Q: What are we starting from, and how does the binder sit?

A: The target is an Rsd/AlgQ family anti-sigma factor from Alteromonas, possibly one domain of it. The 64-residue minibinder starts with no reliable placement on it. Every structure and binding effect here is computed, not measured.

Q: The target reads: MLSTTEHKTSRGYEVSVVLNNWLNERQQLWVDYCSIAGLTANKSSESSPLPSNRQLASFCELMMDYVSAGHFEIFDILASEDPNGEALRESLYPQLLKTTDQALEFNDAYGGVEEIINPAMFERAVARLGETLAVRFELEDRIIQHLAERFMPIEVDSLS

And the binder: MTRKEILAYLSPIDQSFFELLKESGNVEDFKKFYSLLKYYLKRKGVPSEDVEEVFKEAIEEAKQ

Backbone model:
């Protein structure tokens, strides 16, 4: 009866809050991506207008917020006092950095743009960004799975 | 805000990395770190002009 302490309610709760906030931002980021890509549900069969400069700036800001929170909040937790988490981070980091560079390139091209000069080029860039984000989310999901297993208790194997 | 106050938002590992990049003189890598850092600090409520001022000071130090 003396096996319980308050340690798991504090640290595990803190990690779950950070992860939930981060995943809520991911959901909003994907919604905003679909908006700038013209993938809205109200599309008839005619082409959508290009996003405004304000929409692009807002999307890019959210994207960079999301990516940076990964680096400065999530990946630090992954490596903290966890040799398996540190090894996972090292194995994923080259691919994570590649997707970060691709996000920065999009942000540099379109985050402060006054007008879209070449719509066909923009549409190709948005399509490539969608692929970049999908790869990024897949890499991040491996991290999220590891953190969930570490900080969320699982039942002992007494049931098998 | 001072540099010390701003860096206190980072983990000790990231604070050490900031100093390592600055001392290395690799301005390009320092700019990449800054590009991520400014978005993170903005999300923490740090005024962007304070972050930009600290970055300008640090990049001048890195050029030495």
């Amino acid at each position: 009866m003396l096996s319980t302490t308050e340690h798991k309610t504090s640290r595990g709760y803190e990690v779950s809050v950070v992860l939930n906030n981060w995943l809520n931002e991911r959901q909003q980021l994907w919604v905003d991506y679909c908006s700038i890509a013209g993938l809205t549900a109200n599309k008839s069969s005619e082409s959508s207008p290009l996003p405004s400069n304000r929409q692009l700036a807002s999307f890019c800001e959210l994207m960079m917020d999301y990516v940076s929170a990964g680096h400065f909040e999530i990946f630090d937790i992954l490596a903290s006092e966890d040799p398996n988490g540190e090894a996972l981070r090292e194995s994923l980091y080259p691919q994570l950095l590649k997707t970060t560079d691709q996000a920065l390139e999009f942000n540099d091209a379109y985050g402060g743009v006054e007008e879209i000069i070449n719509p066909a080029m923009f549409e190709r860039a948005v399509a490539r960004l969608g692929e970049t984000l999908a790869v990024r989310f897949e890499l991040e999901d491996r991290i999220i799975q590891h953190l969930a297993e570490r900080f969320m208790p699982i039942e002992v194997d007494s049931l098998s | 805000m001072t540099r010390k106050e701003i860096l206190a938002y980072l983990s000790p590992i990231d604070q050490s990395f900031f100093e390592l990049l600055k001392e290395s003189g690799n301005v390009e890598d320092f700019k990449k770190f800054y590009s991520l850092l400014k978005y993170y600090l903005k999300r923490k409520g740090v005024p962007s002009e304070d972050v930009e001022e600290v970055f300008k000071e640090a990049i001048e130090e890195a050029k030495q």

Each variant is compared with the best design so far, the reference. What does S35M do in binder helix 3, with no contacts yet defined?

A: Predicted binding is essentially unchanged. The placement stays uncertain, and the start remains the reference.

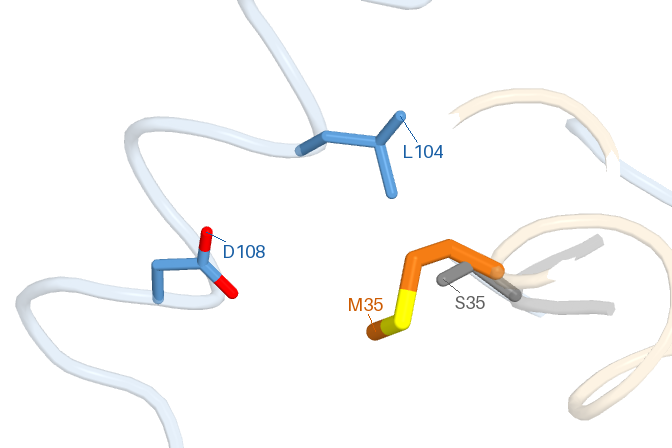
S35M near target L104 and D108, with the old side chain gray, the new orange and target residues blue. The close-ups each come from a single predicted structure, whose polar contacts are dashed; the description keeps to bonds found in a majority of the models.

Q: And L10I, at a loop position also without defined contacts?

A: It ranks higher and becomes the reference. The binder now has a settled position, with I10 against target F72. Isoleucine branches nearer the backbone than leucine, which may fit that ring better.

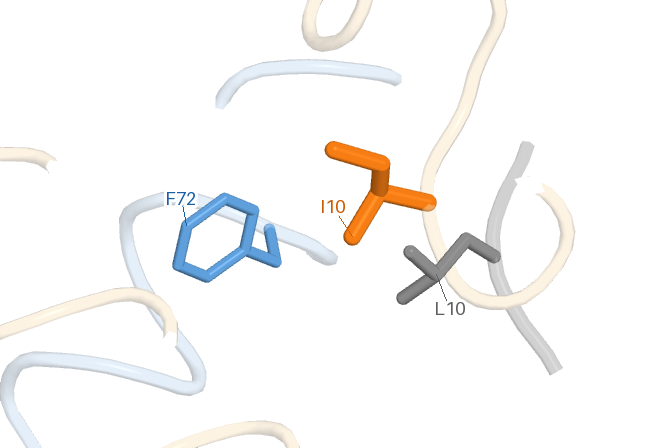
L10I beside target F72.

Q: In binder helix 2, I13 has no lasting contact, while D14 touches target F72 near the like-charged D76. What about I13E/D14E?

A: Predicted binding is much stronger, and both substitutions carry forward. E13 forms a salt bridge with target R89, though near the acidic E90. E14 keeps the F72 contact and hydrogen-bonds to target H71 and Y93, plausibly through its longer reach. Either substitution could account for the gain.

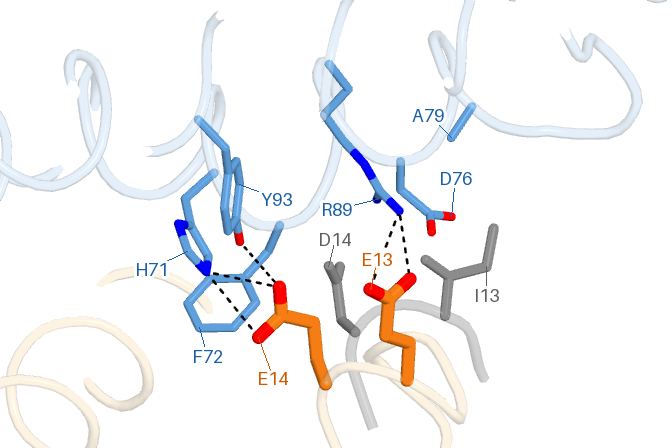
I13E/D14E among target H71, F72, D76, R89 and Y93.

Q: Binder loop residue S11 grazes target D76, and Y39 in helix 3 rests on target M64. How does S11R/Y39F fare?

A: It scores far below the reference. With no dependable placement, contacts cannot show whether the bulky arginine or the missing hydroxyl matters more.

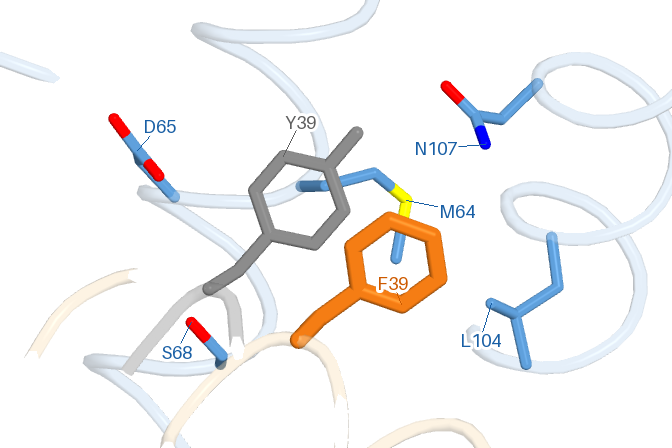
Y39F near target M64, D65 and N107.

Q: What of F30Y, at a helix 3 position with no consistent target contact?

A: It ranks lower. Y30 finds no partner either. Binder F17 and F18 gain packing on target Y93 and F72, but E13 loses its salt bridge and E14 approaches target D76, suggesting an indirect shift that worsens charge pairing.

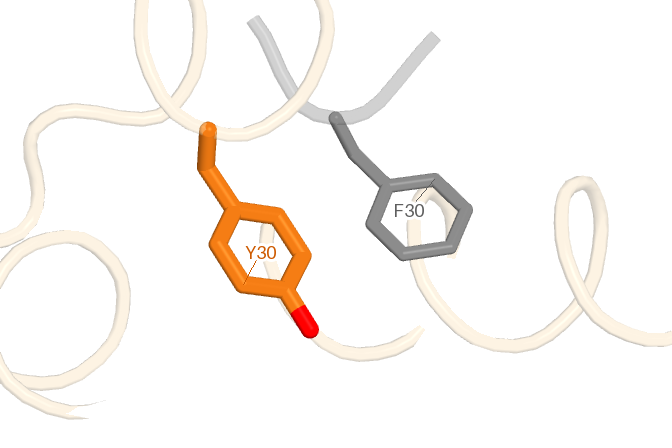
F30Y, with no target residue close enough to draw.

Q: And S11N/Y39F, where the old residues meet target D76 and M64?

A: Predicted binding is much weaker. N11 touches and hydrogen-bonds to target D76, and F39 still meets M64, so the contacts leave the loss unexplained.

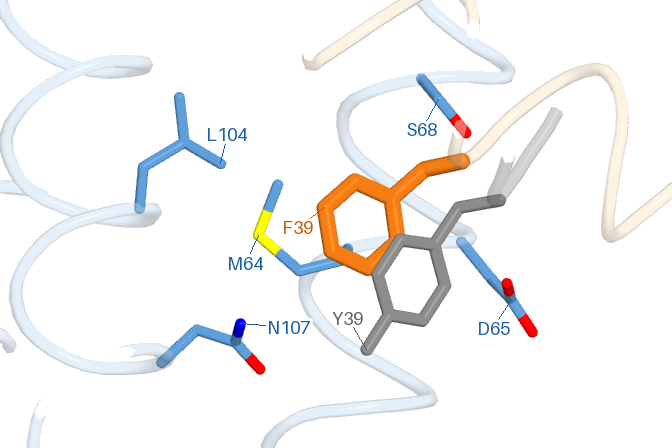
Y39F beside target M64, S68 and N107.

Q: Binder E14 engages target H71, F72 and Y93, while Y40 lies across target S68, A69, F72 and E73. What does E14Y/Y40K do?

A: It is expected to reduce affinity sharply. No clear binding position emerges, perhaps because a hydrogen-bonding acid and a broad aromatic contact disappear together.

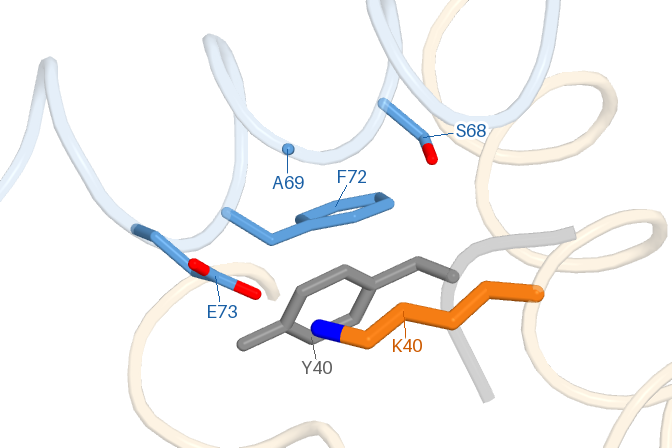
Y40K against target S68, A69, F72 and E73.

Q: What about Y39V/K44R, given Y39 on target M64 and K44 salt-bridged to target E73?

A: The variant ranks far lower and cannot be placed reliably. Arginine keeps the charge, so the small valine is a natural suspect, but the pair does not isolate it.

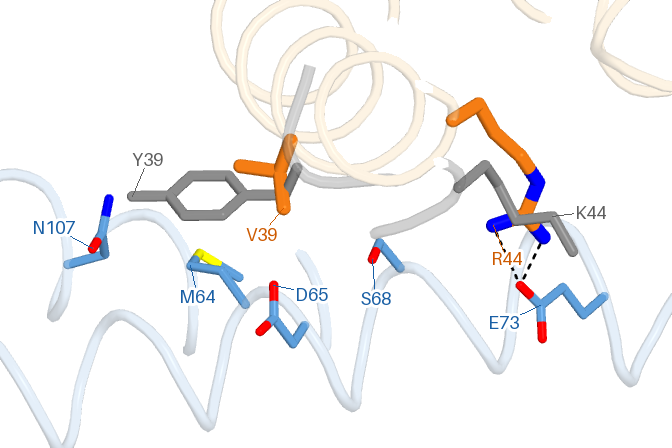
Y39V/K44R near target M64, S68 and E73.

Q: Binder E28 in helix 3 and E52 in helix 4 have no regular target partners. How does E28K/E52D compare?

A: It scores above the reference and replaces it. Neither new residue makes a lasting contact. A less negative binder may suit this acidic site, though that is only an inference.

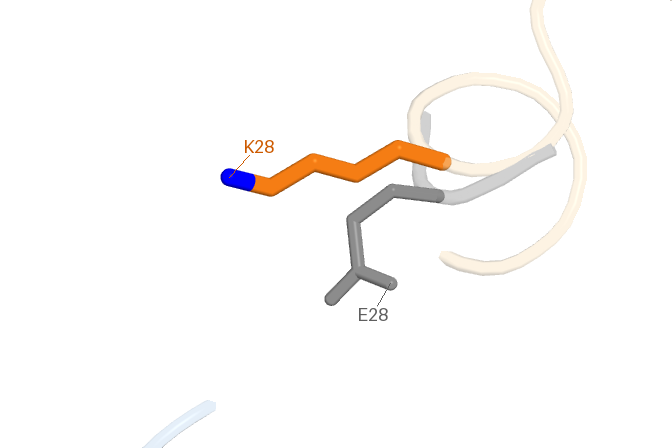
E28K, with no target residue within drawing range.

Q: Binder L37 touches target F72, and Y39 now hydrogen-bonds to target N107 besides meeting M64. What follows from L37I/Y39Q?

A: Predicted binding weakens greatly. The placement becomes uncertain, possibly because two packing residues on helix 3 change shape at once.

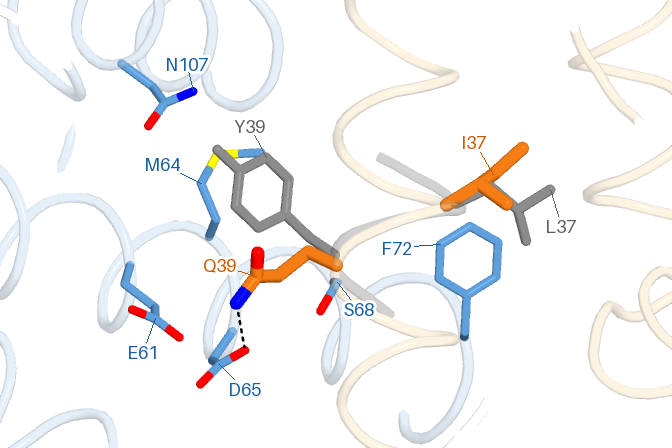
L37I/Y39Q near target M64, F72 and N107.

Q: And Y39R/Y40F, replacing the tyrosine at target M64 and N107 and the one over S68, A69, F72 and E73?

A: It scores far below the reference, with no settled position. Losing the ring at 39, the hydroxyl at 40, or both could be responsible.

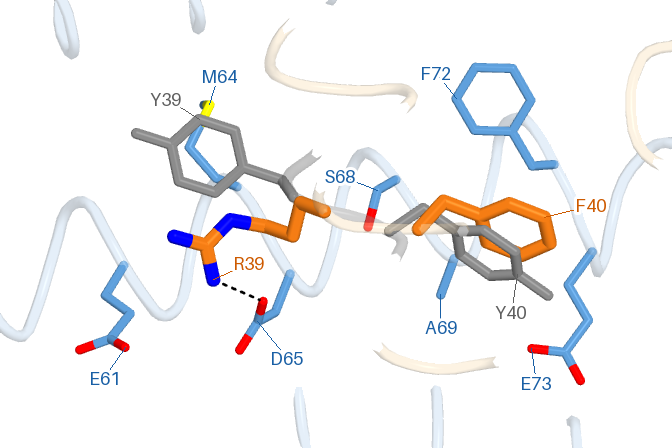
Y39R/Y40F among target E61, M64, F72 and E73.

Q: Binder E14 now hydrogen-bonds to target H71 and touches F72, while S35 brushes target L104. What does E14N/S35M give?

A: It ranks lower. N14 keeps both contacts, it and binder S11 gain hydrogen bonds to target D76, and M35 still only skims L104. Glutamate's charge or length may matter, but the contacts show no obvious cause.

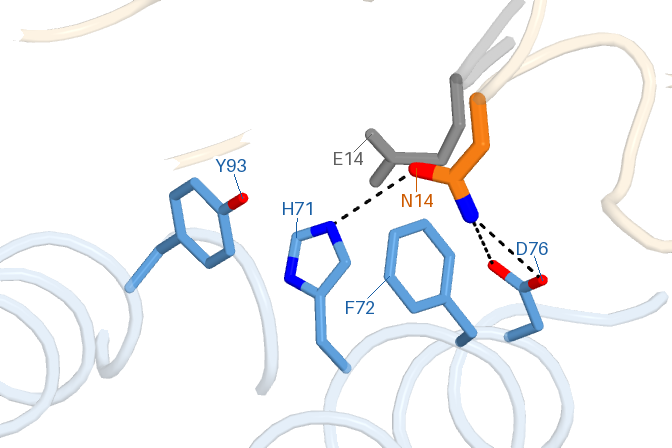
E14N near target H71, F72 and D76.

Q: How about S35M/Y39Q, where the old residues graze target L104 and engage M64 and N107?

A: A large drop in affinity is expected. M35 lightly touches target L104 and N107. Q39 hydrogen-bonds to target E61 instead of N107 and packs against M64 and S68, perhaps a poor substitute for a ring.

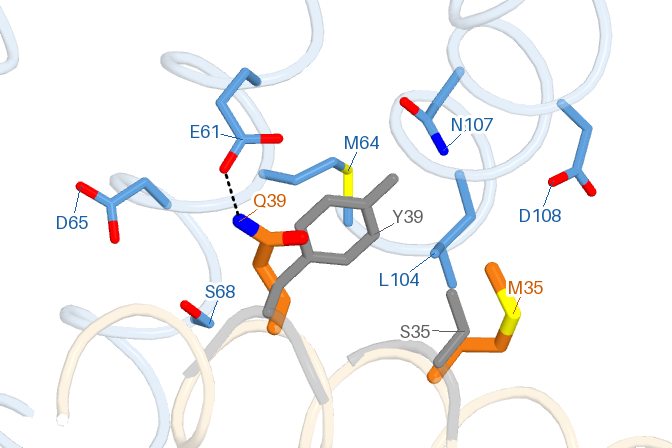
S35M/Y39Q near target E61, M64, L104 and N107.

Q: And E14N/Y39Q, changing the partners of target H71 and F72, and of M64 and N107?

A: Predicted binding is weaker. N14 retains its partners, Q39 bonds to target E61 and touches M64, D65 and S68, and binder S11 bonds to target D76. The new polar contacts apparently do not repay what is lost.

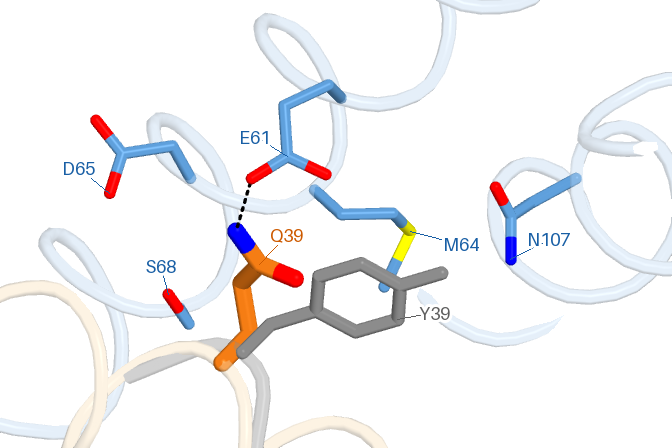
Y39Q beside target E61, M64 and D65.

Q: What does Y39Q do alone, at that contact with target M64 and N107?

A: It ranks far lower. Q39 again bonds to target E61 and lies against M64, D65 and S68. This isolates position 39, suggesting that tyrosine's ring on methionine and its bond to N107 are worth more. Why the loss is milder alongside E14N is unclear.

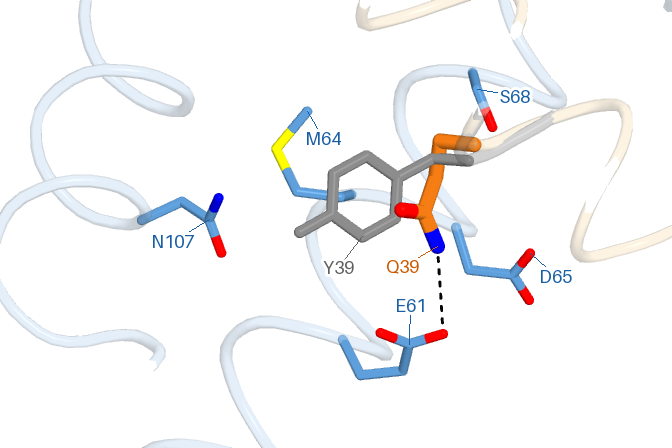
Y39Q among target E61, M64, S68 and N107.

Q: Binder L36 nestles among target V67, S68, H71, F72 and T100, with E14 also at H71 and F72. What about E14R/L36M?

A: It scores far below the reference. R14 keeps F72 and pairs with target D76, but loses the H71 bond and nears the positive R89. M36 gives up V67 and S68, and binder R43 loses its packing and salt bridge with target D65. Repulsion and looser packing may both contribute.

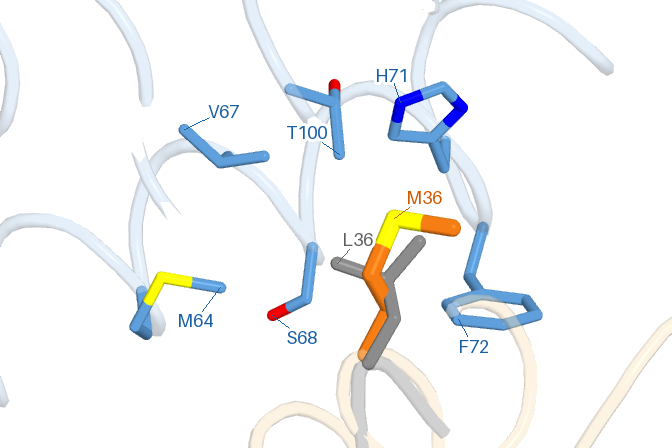
L36M among target V67, S68, H71, F72 and T100.

Q: And S35M/K44M, with S35 skimming target L104 and K44 paired with target E73?

A: Predicted binding is much weaker. The methionines only graze those partners. The lost salt bridge is a likely cause, although S35M is never isolated against this reference.

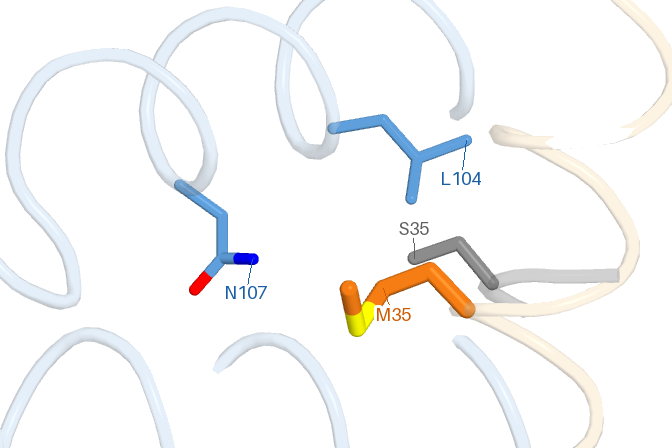
S35M near target L104 and N107.

Q: What does L37I do by itself, where leucine meets target F72?

A: It is expected to reduce affinity greatly. I37 still touches F72, but binder R43 loses target D65 and E14 nears the acidic target D76. Binder S11 gains a hydrogen bond to D76, and K32 a salt bridge with target E105. Branching near the backbone may shift how helix 3 sits.

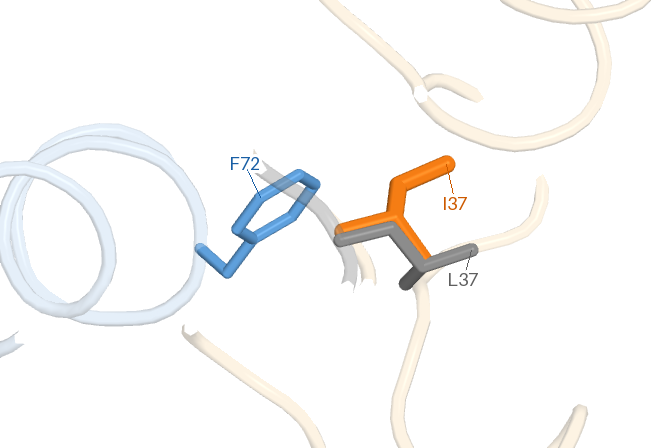
L37I beside target F72.

Q: Binder I10 leans on target F72, and K44 pairs with target E73. How does I10L/K44E fare?

A: It ranks far lower and has no trustworthy placement. It reverses an earlier gain and puts an acid where it would face target E73, so both substitutions plausibly hurt.

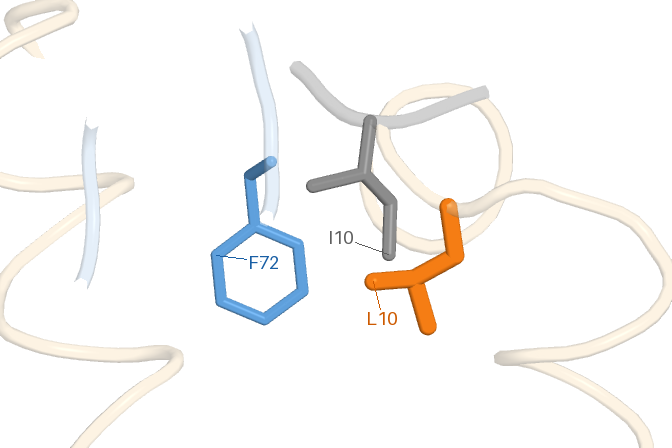
I10L beside target F72.

Q: Which design is best overall?

A: The one carrying L10I/I13E/D14E/E28K/E52D, which scores far above the start and has a confidently modelled interface: MTRKEILAYISPEEQSFFELLKESGNVKDFKKFYSLLKYYLKRKGVPSEDVDEVFKEAIEEAKQ

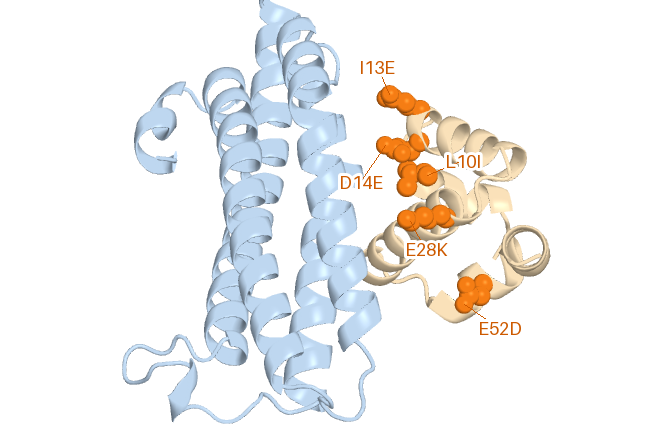
The final complex, with the target pale blue, the binder pale orange and changed side chains as orange spheres.

Q: So what does this target want from a binder?

A: The predictions favor a hydrophobic cluster around target F72, built from binder I10, F33, L36, L37 and Y40. Shape matters: isoleucine is preferred at 10, leucine at 37. They also favor tyrosine at 39, against target M64 and N107.

Around that core, binder K32, K42, R43 and K44 supply positive charges for target D101, E61, E25 with D65, and E73, respectively. Glutamates at binder 13 and 14 reach target R89 and H71.

The predictions argue against Y39Q, L37I and F30Y individually and, less certainly because those substitutions come in pairs, against replacing binder E14, L36, Y40 or K44. An added hydrogen bond is no assurance of stronger predicted binding.